The target is a carboxypeptidase-like regulatory domain-containing protein from Hymenobacter; the sequence shown may be only one domain of it.

Target sequence: MSPSMSQMNTFLLLLALVLSLGTAHGQPTRILTGRLLDDRLEVVPRANIYARDTILIGTTDLEGYFKLDVPVTTTTLHFTAIGYEVTTLKLSRECVNLEVLLLLASTHDFMSVRRVNRQEFKRFKHLPQLYQQAYEKGLFKSRAPCASPFFTNWVPRPANR

Starting nanobody, numbered sequentially along the chain: QVQLVESGGGLVQAGGSLRLSCAASGFTILFNKMYWYRQAPGKEREWVAAINVYSGTTEYADSVKGRFTISRDNAKNTVYLQMNSLKPEDTAVYYCYVKREEEYWGQGTQVTVSA

Structure prediction before any mutation:
């Protein structure tokens, strides 16, 4: 009699069950984890996370953490919350810990295009400092994101000049 | 492929109203900030209005605030510009705009406001 043989059979059955559950999704997936903060380095709880087809694939918890199970073909994610600009990430194969900033929504009443762009450019120029501060405070695990966001916050210059 | 198609422009008397539409294809407007710009002859293209489509938050240039309203219909993937109390100074080609990885402009729609 051998308990190791019984434990082996149980382990193989559990492993087979896990593999069967993985194939129920119809295509290969991968796990992405991370944390969402705003541009004041405050957590953003209950934010919605969408994949390319506008499919809600996850939310952030009360501490801003998330865990996503996404098809390997997924190339973009959208992080959304009321009062914030949308942050869109372009995914890479190597980047699995996503440390993400949402920018507070801004208003630009009575401002020229040039003034708006100057203010939004300042916000963009400060992002590396925010990541560094988040790292120094132990809020992020890395000094810089491995997946860079698209920034849509500034008003474009006229194309016809 | 991203496309923006404006419609609804035309000739109107001062004090009148027009509603512009910008139909988007090749992407969902939901996750984007959408803009209206305009360009009068001999002038630089200027910003008119913006909407954060997800939140519904709107912004307006000072010259149109209180007269123009930007809105959206997510089901139709379309942004609108309701223009009321039109003035001759509002005469311009109106453009829909979005910035994603690249900038995308529509072809524009002419609005002419006669005195």
């Amino acid at each position: 009699m051998s308990p190791s043989m019984s434990q082996m059979n149980t382990f193989l059955l559990l492993l087979a069950l896990v593999l069967s559950l993985g194939t129920a999704h119809g295509q290969p997936t991968r796990i992405l984890t991370g944390r969402l903060l705003d541009d004041r380095l405050e957590v953003v709880p209950r934010a919605n996370i969408y994949a390319r087809d506008t499919i809600l694939i996850g939310t952030t918890d009360l501490e801003g953490y998330f865990k996503l199970d996404v098809p390997v073909t997924t190339t973009t994610l959208h992080f959304t919350a009321i009062g914030y600009e949308v942050t869109t990430l372009k995914l890479s194969r190597e980047c699995v810990n996503l440390e993400v900033l949402l920018l507070l929504a801004s208003t630009h009443d009575f401002m020229s295009v040039r003034r708006v762009n100057r203010q939004e450019f300042k916000r963009f120029k400060h992002l590396p400092q925010l990541y560094q501060q988040a790292y120094e405070k132990g809020l992020f695990k890395s000094r810089a994101p491995c997946a860079s966001p698209f920034f849509t916050n500034w008003v474009p210059r006229p194309a016809n000049r | 492929q991203v496309q923006l198609v404006e419609s609804g422009g035309g000739l109107v008397q001062a004090g009148g109203s027009l509603r512009l539409s910008c139909a988007a294809s090749g992407f969902t407007i939901l996750f984007n900030k959408m803009y209206w710009y305009r360009q009068a002859p001999g002038k630089e293209r200027e910003w008119v209005a913006a909407i954060n489509v997800y939140s519904g938050t709107t912004e307006y240039a000072d010259s149109v605030k209180g007269r123009f309203t930007i809105s959206r219909d997510n089901a139709k993937n379309t942004v609108y510009l309701q223009m009321n109390s039109l003035k001759p100074e509002d005469t311009a080609v109106y453009y829909c705009y979005v910035k994603r990885e690249e900038e995308y402009w529509g072809q524009g729609t002419q609005v002419t406001v006669s005195a």

Structures and outcomes here are all computed, not measured: they are what a structure prediction model expects, and real binding may differ.

What happens if the nanobody's F31, in CDR1, becomes alanine while E103, in CDR3, becomes arginine: F31A/E103R?

Result: predicted binding is far weaker, so the starting design stays the running best. There, F31 packs against the target's Y50, H78, T80 and V86, while E103 only grazes the target's R157. With both changes, the model finds no placement it trusts, at either position. Alanine is much smaller than phenylalanine and probably leaves that patch poorly filled, but two changes came together, so the share of each is unknown.

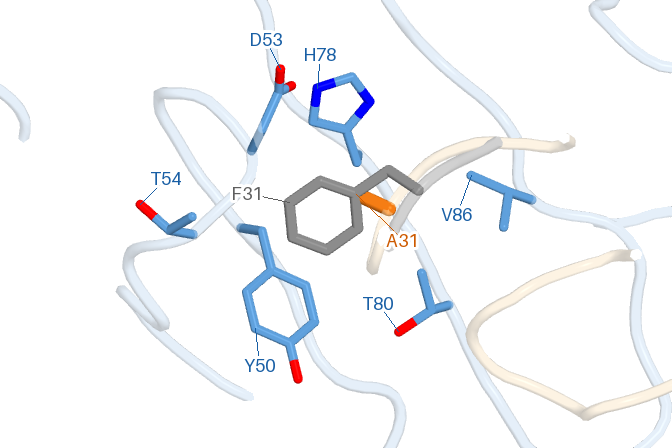
In this close-up of F31A, the old side chain is gray, the new one orange, and the target's residues, including Y50, H78, T80 and V86, are blue. The close-ups each come from a single predicted structure, whose polar contacts are dashed; only those that persist from model to model count as bonds in the text.

What if E101, a CDR3 residue, gives up its charge for a small greasy side chain: E101V?

Result: this change ranks worse, and the running best is kept. E101 forms a salt bridge with the target's K90 and also packs on its F150. The variant has no reliably predicted contacts to replace these. Valine carries no charge, so it cannot pair with the lysine, which is a likely reason for the loss.

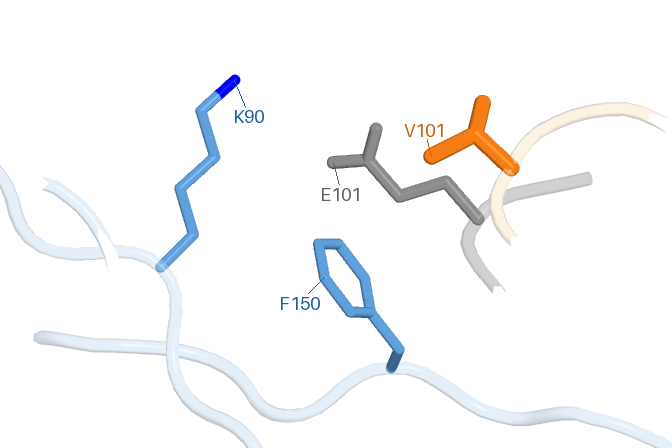
Close-up of E101V beside the target's K90 and F150.

Back in CDR1, could F31 be exchanged for a polar residue of moderate size: F31N?

Result: the change is predicted to weaken binding greatly, and the running best stands. The phenylalanine's packing on the target's Y50, H78, T80 and V86 has no dependable counterpart in the variant. Asparagine is polar and not aromatic, so it is presumably a poor substitute in a spot where the contacts are all packing. This time F31 is the only residue changed.

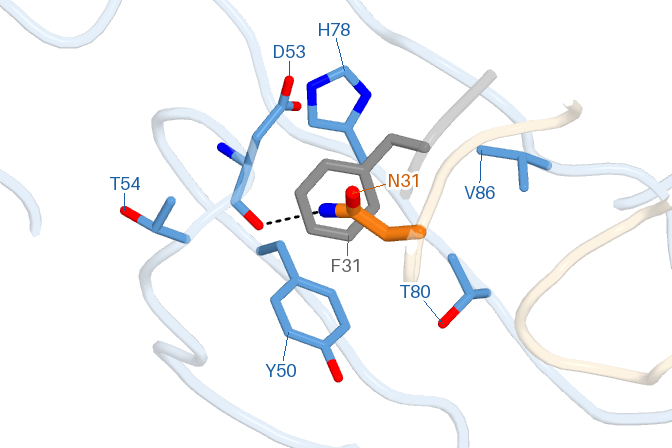
Close-up of F31N with the target's Y50, H78, T80 and V86 among the residues drawn.

What does a negative charge do at T28, near the start of CDR1: T28D?

Result: predicted binding is reduced, and the running best does not change. T28 makes one modest contact, packing on the target's T54. The aspartate version yields no pose firm enough to read contacts from. One plausible reason is charge: T54's neighbor in the target sequence is the acidic D53, which would not welcome another acid.

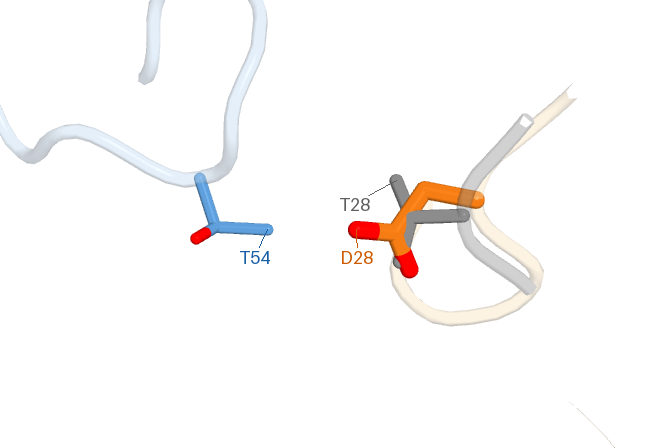
Close-up of T28D and the target's T54.

In CDR2, N52 hydrogen-bonds to the target's E85. Would a shorter polar side chain serve as well: N52S?

Result: predicted binding is much weaker, and the running best remains in place. The hydrogen bond to E85 is not recovered in any trustworthy pose. Serine can still hydrogen-bond, but it is shorter than asparagine and may not reach the glutamate.

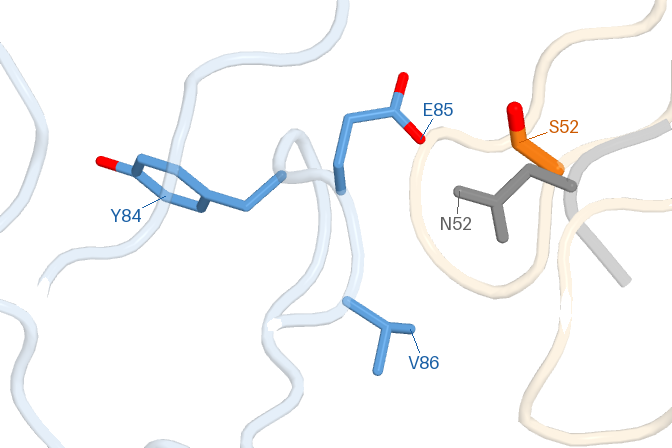
Close-up of N52S near the target's Y84, E85 and V86.

And if N52 is lengthened instead, while F31 loses its side chain altogether: F31G/N52Q?

Result: the pair ranks far worse, leaving the running best as it was. Before the changes, F31 packs on the target's Y50, H78, T80 and V86, and N52 bonds to E85; afterward neither position has a confident placement. Glycine has no side chain to pack with, which probably hurts. Whether glutamine is acceptable at 52 cannot be told from this round.

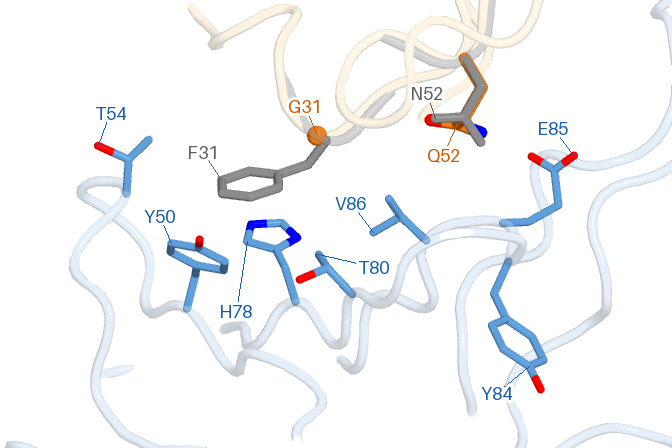
Close-up of F31G/N52Q, with the variant laid onto the earlier design's pose, near target residues including Y50, H78, T80 and E85.

E59, in CDR2, hydrogen-bonds to the target's H108 and to the backbone of T107, and packs on both. What if it keeps its charge but becomes shorter: E59D?

Result: predicted binding is stronger, and this design becomes the running best. The nanobody shifts on the target. D59 leaves T107 and H108 and instead hydrogen-bonds to and packs on the target's W154. Nearby, the nanobody's Y35 gains packing on V155 and A50 on W154, while K33 loses its salt bridge with E85. The shorter acid may allow a closer fit around W154, though the contacts alone do not prove it.

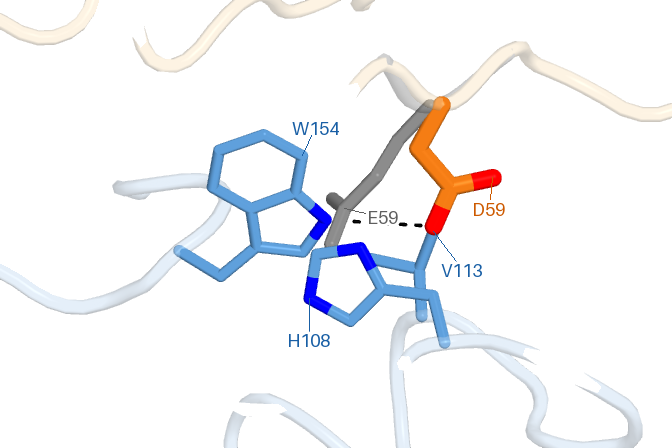
Close-up of E59D, with the old binder laid onto the new pose, near the target's H108, V113 and W154.

With D59 in place, can two CDR1 aromatics be altered together, F31 losing its ring and Y35 only its hydroxyl: F31L/Y35F?

Result: the double change is predicted to impair binding severely, and the running best holds. F31 now touches the target's D53 as well as Y50, H78, T80 and V86. Y35 hydrogen-bonds to the backbone of N153 and W154 and packs on W154, V155 and P156. None of this survives in a confident pose. Phenylalanine cannot make the tyrosine's side-chain hydrogen bonds, and leucine is not aromatic; either could be to blame.

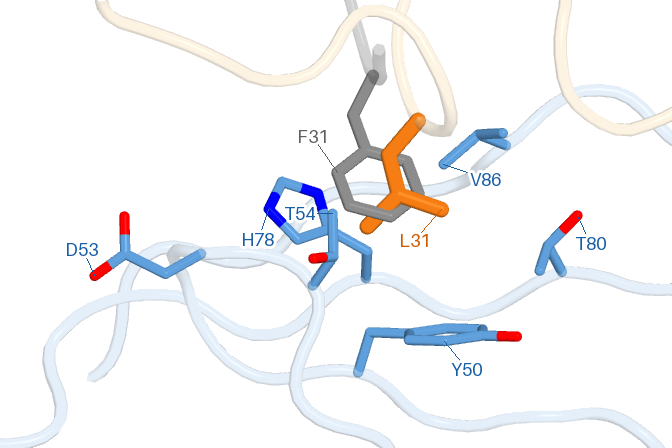
Close-up of F31L near target residues including Y50, H78, T80 and V86.

What if F31 keeps its aromatic ring and simply gains a hydroxyl: F31Y?

Result: predicted binding is far weaker again, and the running best is unchanged. The old packing on the target's Y50, D53, H78, T80 and V86 gives way to no dependable pose. Since the ring is retained, the added polar hydroxyl is the likely problem, perhaps because there is no room or partner for it.

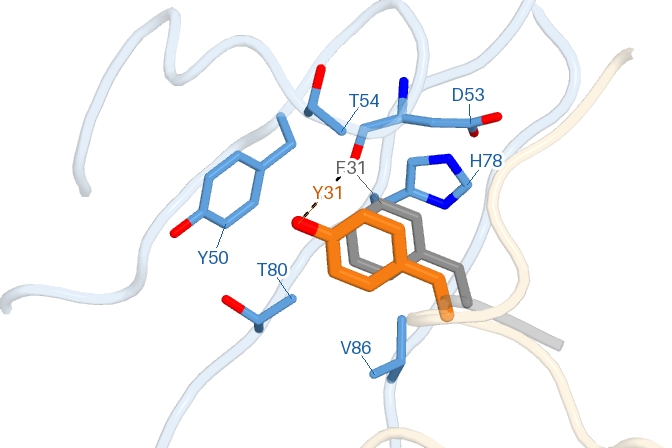
Close-up of F31Y near target residues including Y50, H78, T80 and V86.

Does D59 need its charge, or would a greasy side chain do: D59L?

Result: predicted binding is essentially unchanged, so the running best is retained. The aspartate's hydrogen bond and packing on the target's W154 disappear, and L59 packs on the target's V116 instead. Leucine is hydrophobic, as valine is, so the new contact plausibly offsets the lost one.

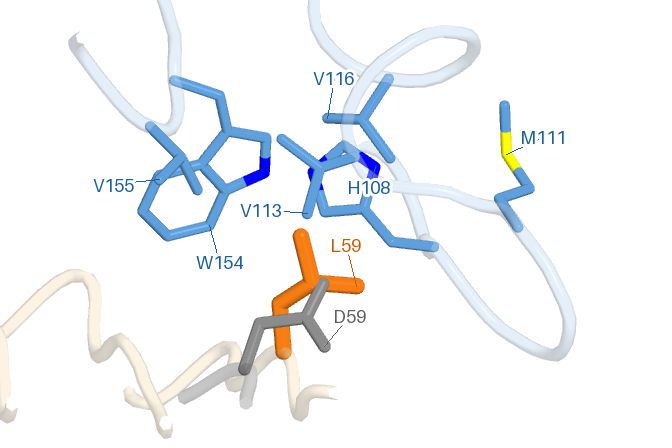
Close-up of D59L near target residues including V113, V116 and W154.

What about a smaller greasy residue at 59, joined by a large aromatic at CDR2's T57: T57F/D59V?

Result: this pair ranks worse, and the running best stays. On paper the contacts look fuller: F57 packs on the target's H108 and W154, where T57 touched only W154, and V59 packs on V113 and W154. Yet D59's hydrogen bond to W154 is gone, and Y35 no longer packs on V155. Bulky F57 may disturb the surrounding fit, but the round does not separate the two changes.

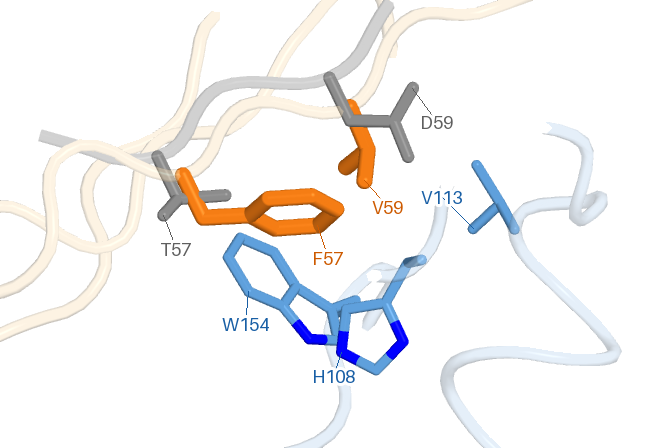
Close-up of T57F/D59V near the target's H108, V113 and W154.

R100, in CDR3, has no steady contact with the target. What if it becomes a smaller, uncharged residue: R100N?

Result: the change is predicted to improve binding, and it joins the running best. N100 itself only brushes the target's T152, and the nanobody's L30 now packs on T54. An arginine without a partner is probably little loss, but these small differences do not really explain the gain.

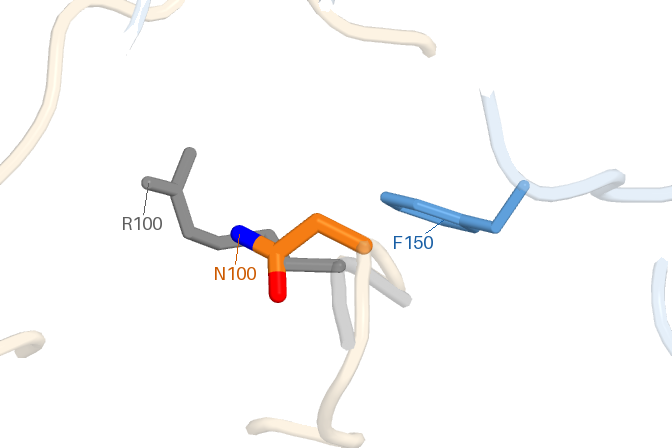
Close-up of R100N near the target's F150.

Now two changes at once: L30, in CDR1, becomes an aromatic, and N52, in CDR2, takes on a positive charge: L30Y/N52K. How does the pair fare?

Result: predicted binding is stronger, and the pair is carried forward in the new running best. Y30 still packs on the target's T54, as L30 did. K52 forms a salt bridge with E85, where N52 had a hydrogen bond, keeps packing on W154 and adds a hydrogen bond to H108. Elsewhere, K33 gains a hydrogen bond to the backbone of N153, but E44's salt bridge with R161, T57's packing on W154 and D59's hydrogen bond to W154 are lost. Lysine's charge suits the acidic E85, a likely benefit, though Y30 may contribute too.

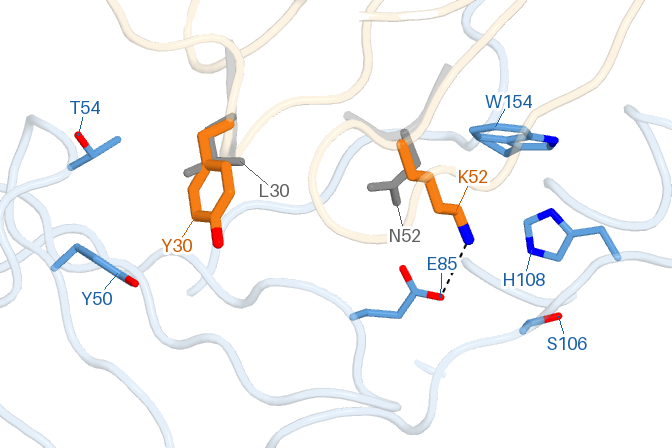
Close-up of L30Y/N52K near target residues including T54, E85, H108 and W154.

Is the hydroxyl of Y54, in CDR2, needed: Y54F?

Result: the variant ranks about level, so the running best is left alone. Both side chains pack on the target's T80, A81 and V86. The only other shift is small: T28 moves its packing from T54 to D53. The aromatic ring is shared by both residues and appears to be what counts here.

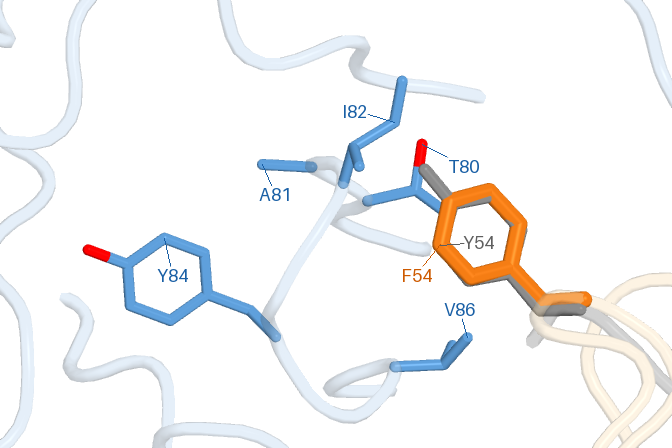
Close-up of Y54F near target residues including T80, A81 and V86.

I51, also in CDR2, hardly contacts the target, grazing only W154. Can it become proline: I51P?

Result: predicted binding is drastically reduced, and the running best stays as it is. Such a faint contact cannot account for so large a loss. Proline restricts the backbone, so the likelier cause is a disturbed CDR2, whose neighboring residues do touch the target. No confident pose is available to check this.

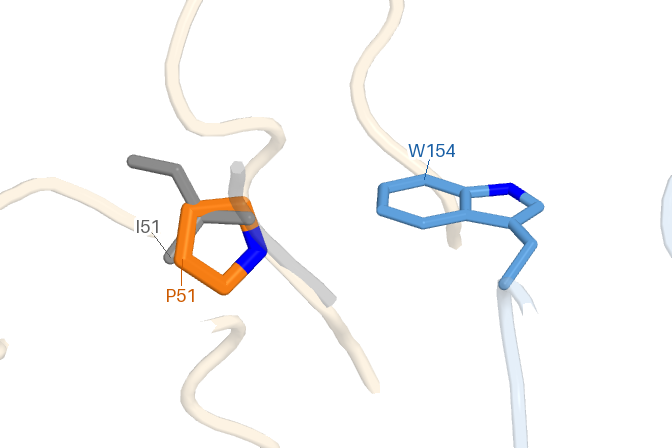
Close-up of I51P near the target's W154, with the variant laid onto the earlier design's pose.

The overall best is therefore the design carrying E59D, R100N, L30Y and N52K, which ranks far better than the start and has a confidently predicted interface.

Final nanobody: QVQLVESGGGLVQAGGSLRLSCAASGFTIYFNKMYWYRQAPGKEREWVAAIKVYSGTTDYADSVKGRFTISRDNAKNTVYLQMNSLKPEDTAVYYCYVKNEEEYWGQGTQVTVSA

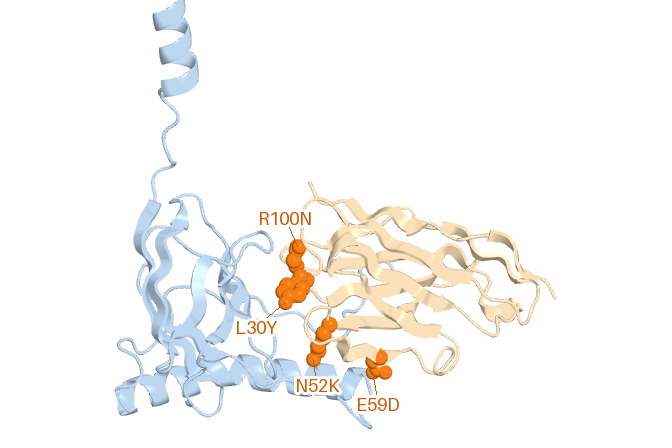
The whole final complex, with the target in pale blue, the binder in pale orange, and the side chains that differ from the start as orange spheres.

What does this target want from a binder? The predictions favor phenylalanine at 31, against the target's Y50, H78, T80 and V86. Every replacement tried ranks far worse, and asparagine and tyrosine fail there on their own, so both polar and slightly larger side chains are best avoided. Position 54 favors an aromatic over T80, A81 and V86, with or without a hydroxyl.

Charge matters at two places. An acid at 101 suits K90, and valine there is a loss. At 52, facing E85, serine is too little, while lysine looks favorable, with the caution that it arrived together with Y30.

Around W154, V155 and P156, the final design relies on Y35, A50, K52 and D59. Aspartate is favored over glutamate at 59, and leucine does about as well, so its hydrogen bond seems dispensable. Y35 is probably worth keeping, but it was never tested alone. At the edges, the predictions disfavor an acid at 28 and favor asparagine over arginine at 100, for reasons that remain unclear. Finally, a residue that scarcely touches the target can still matter: proline at 51 is one to avoid.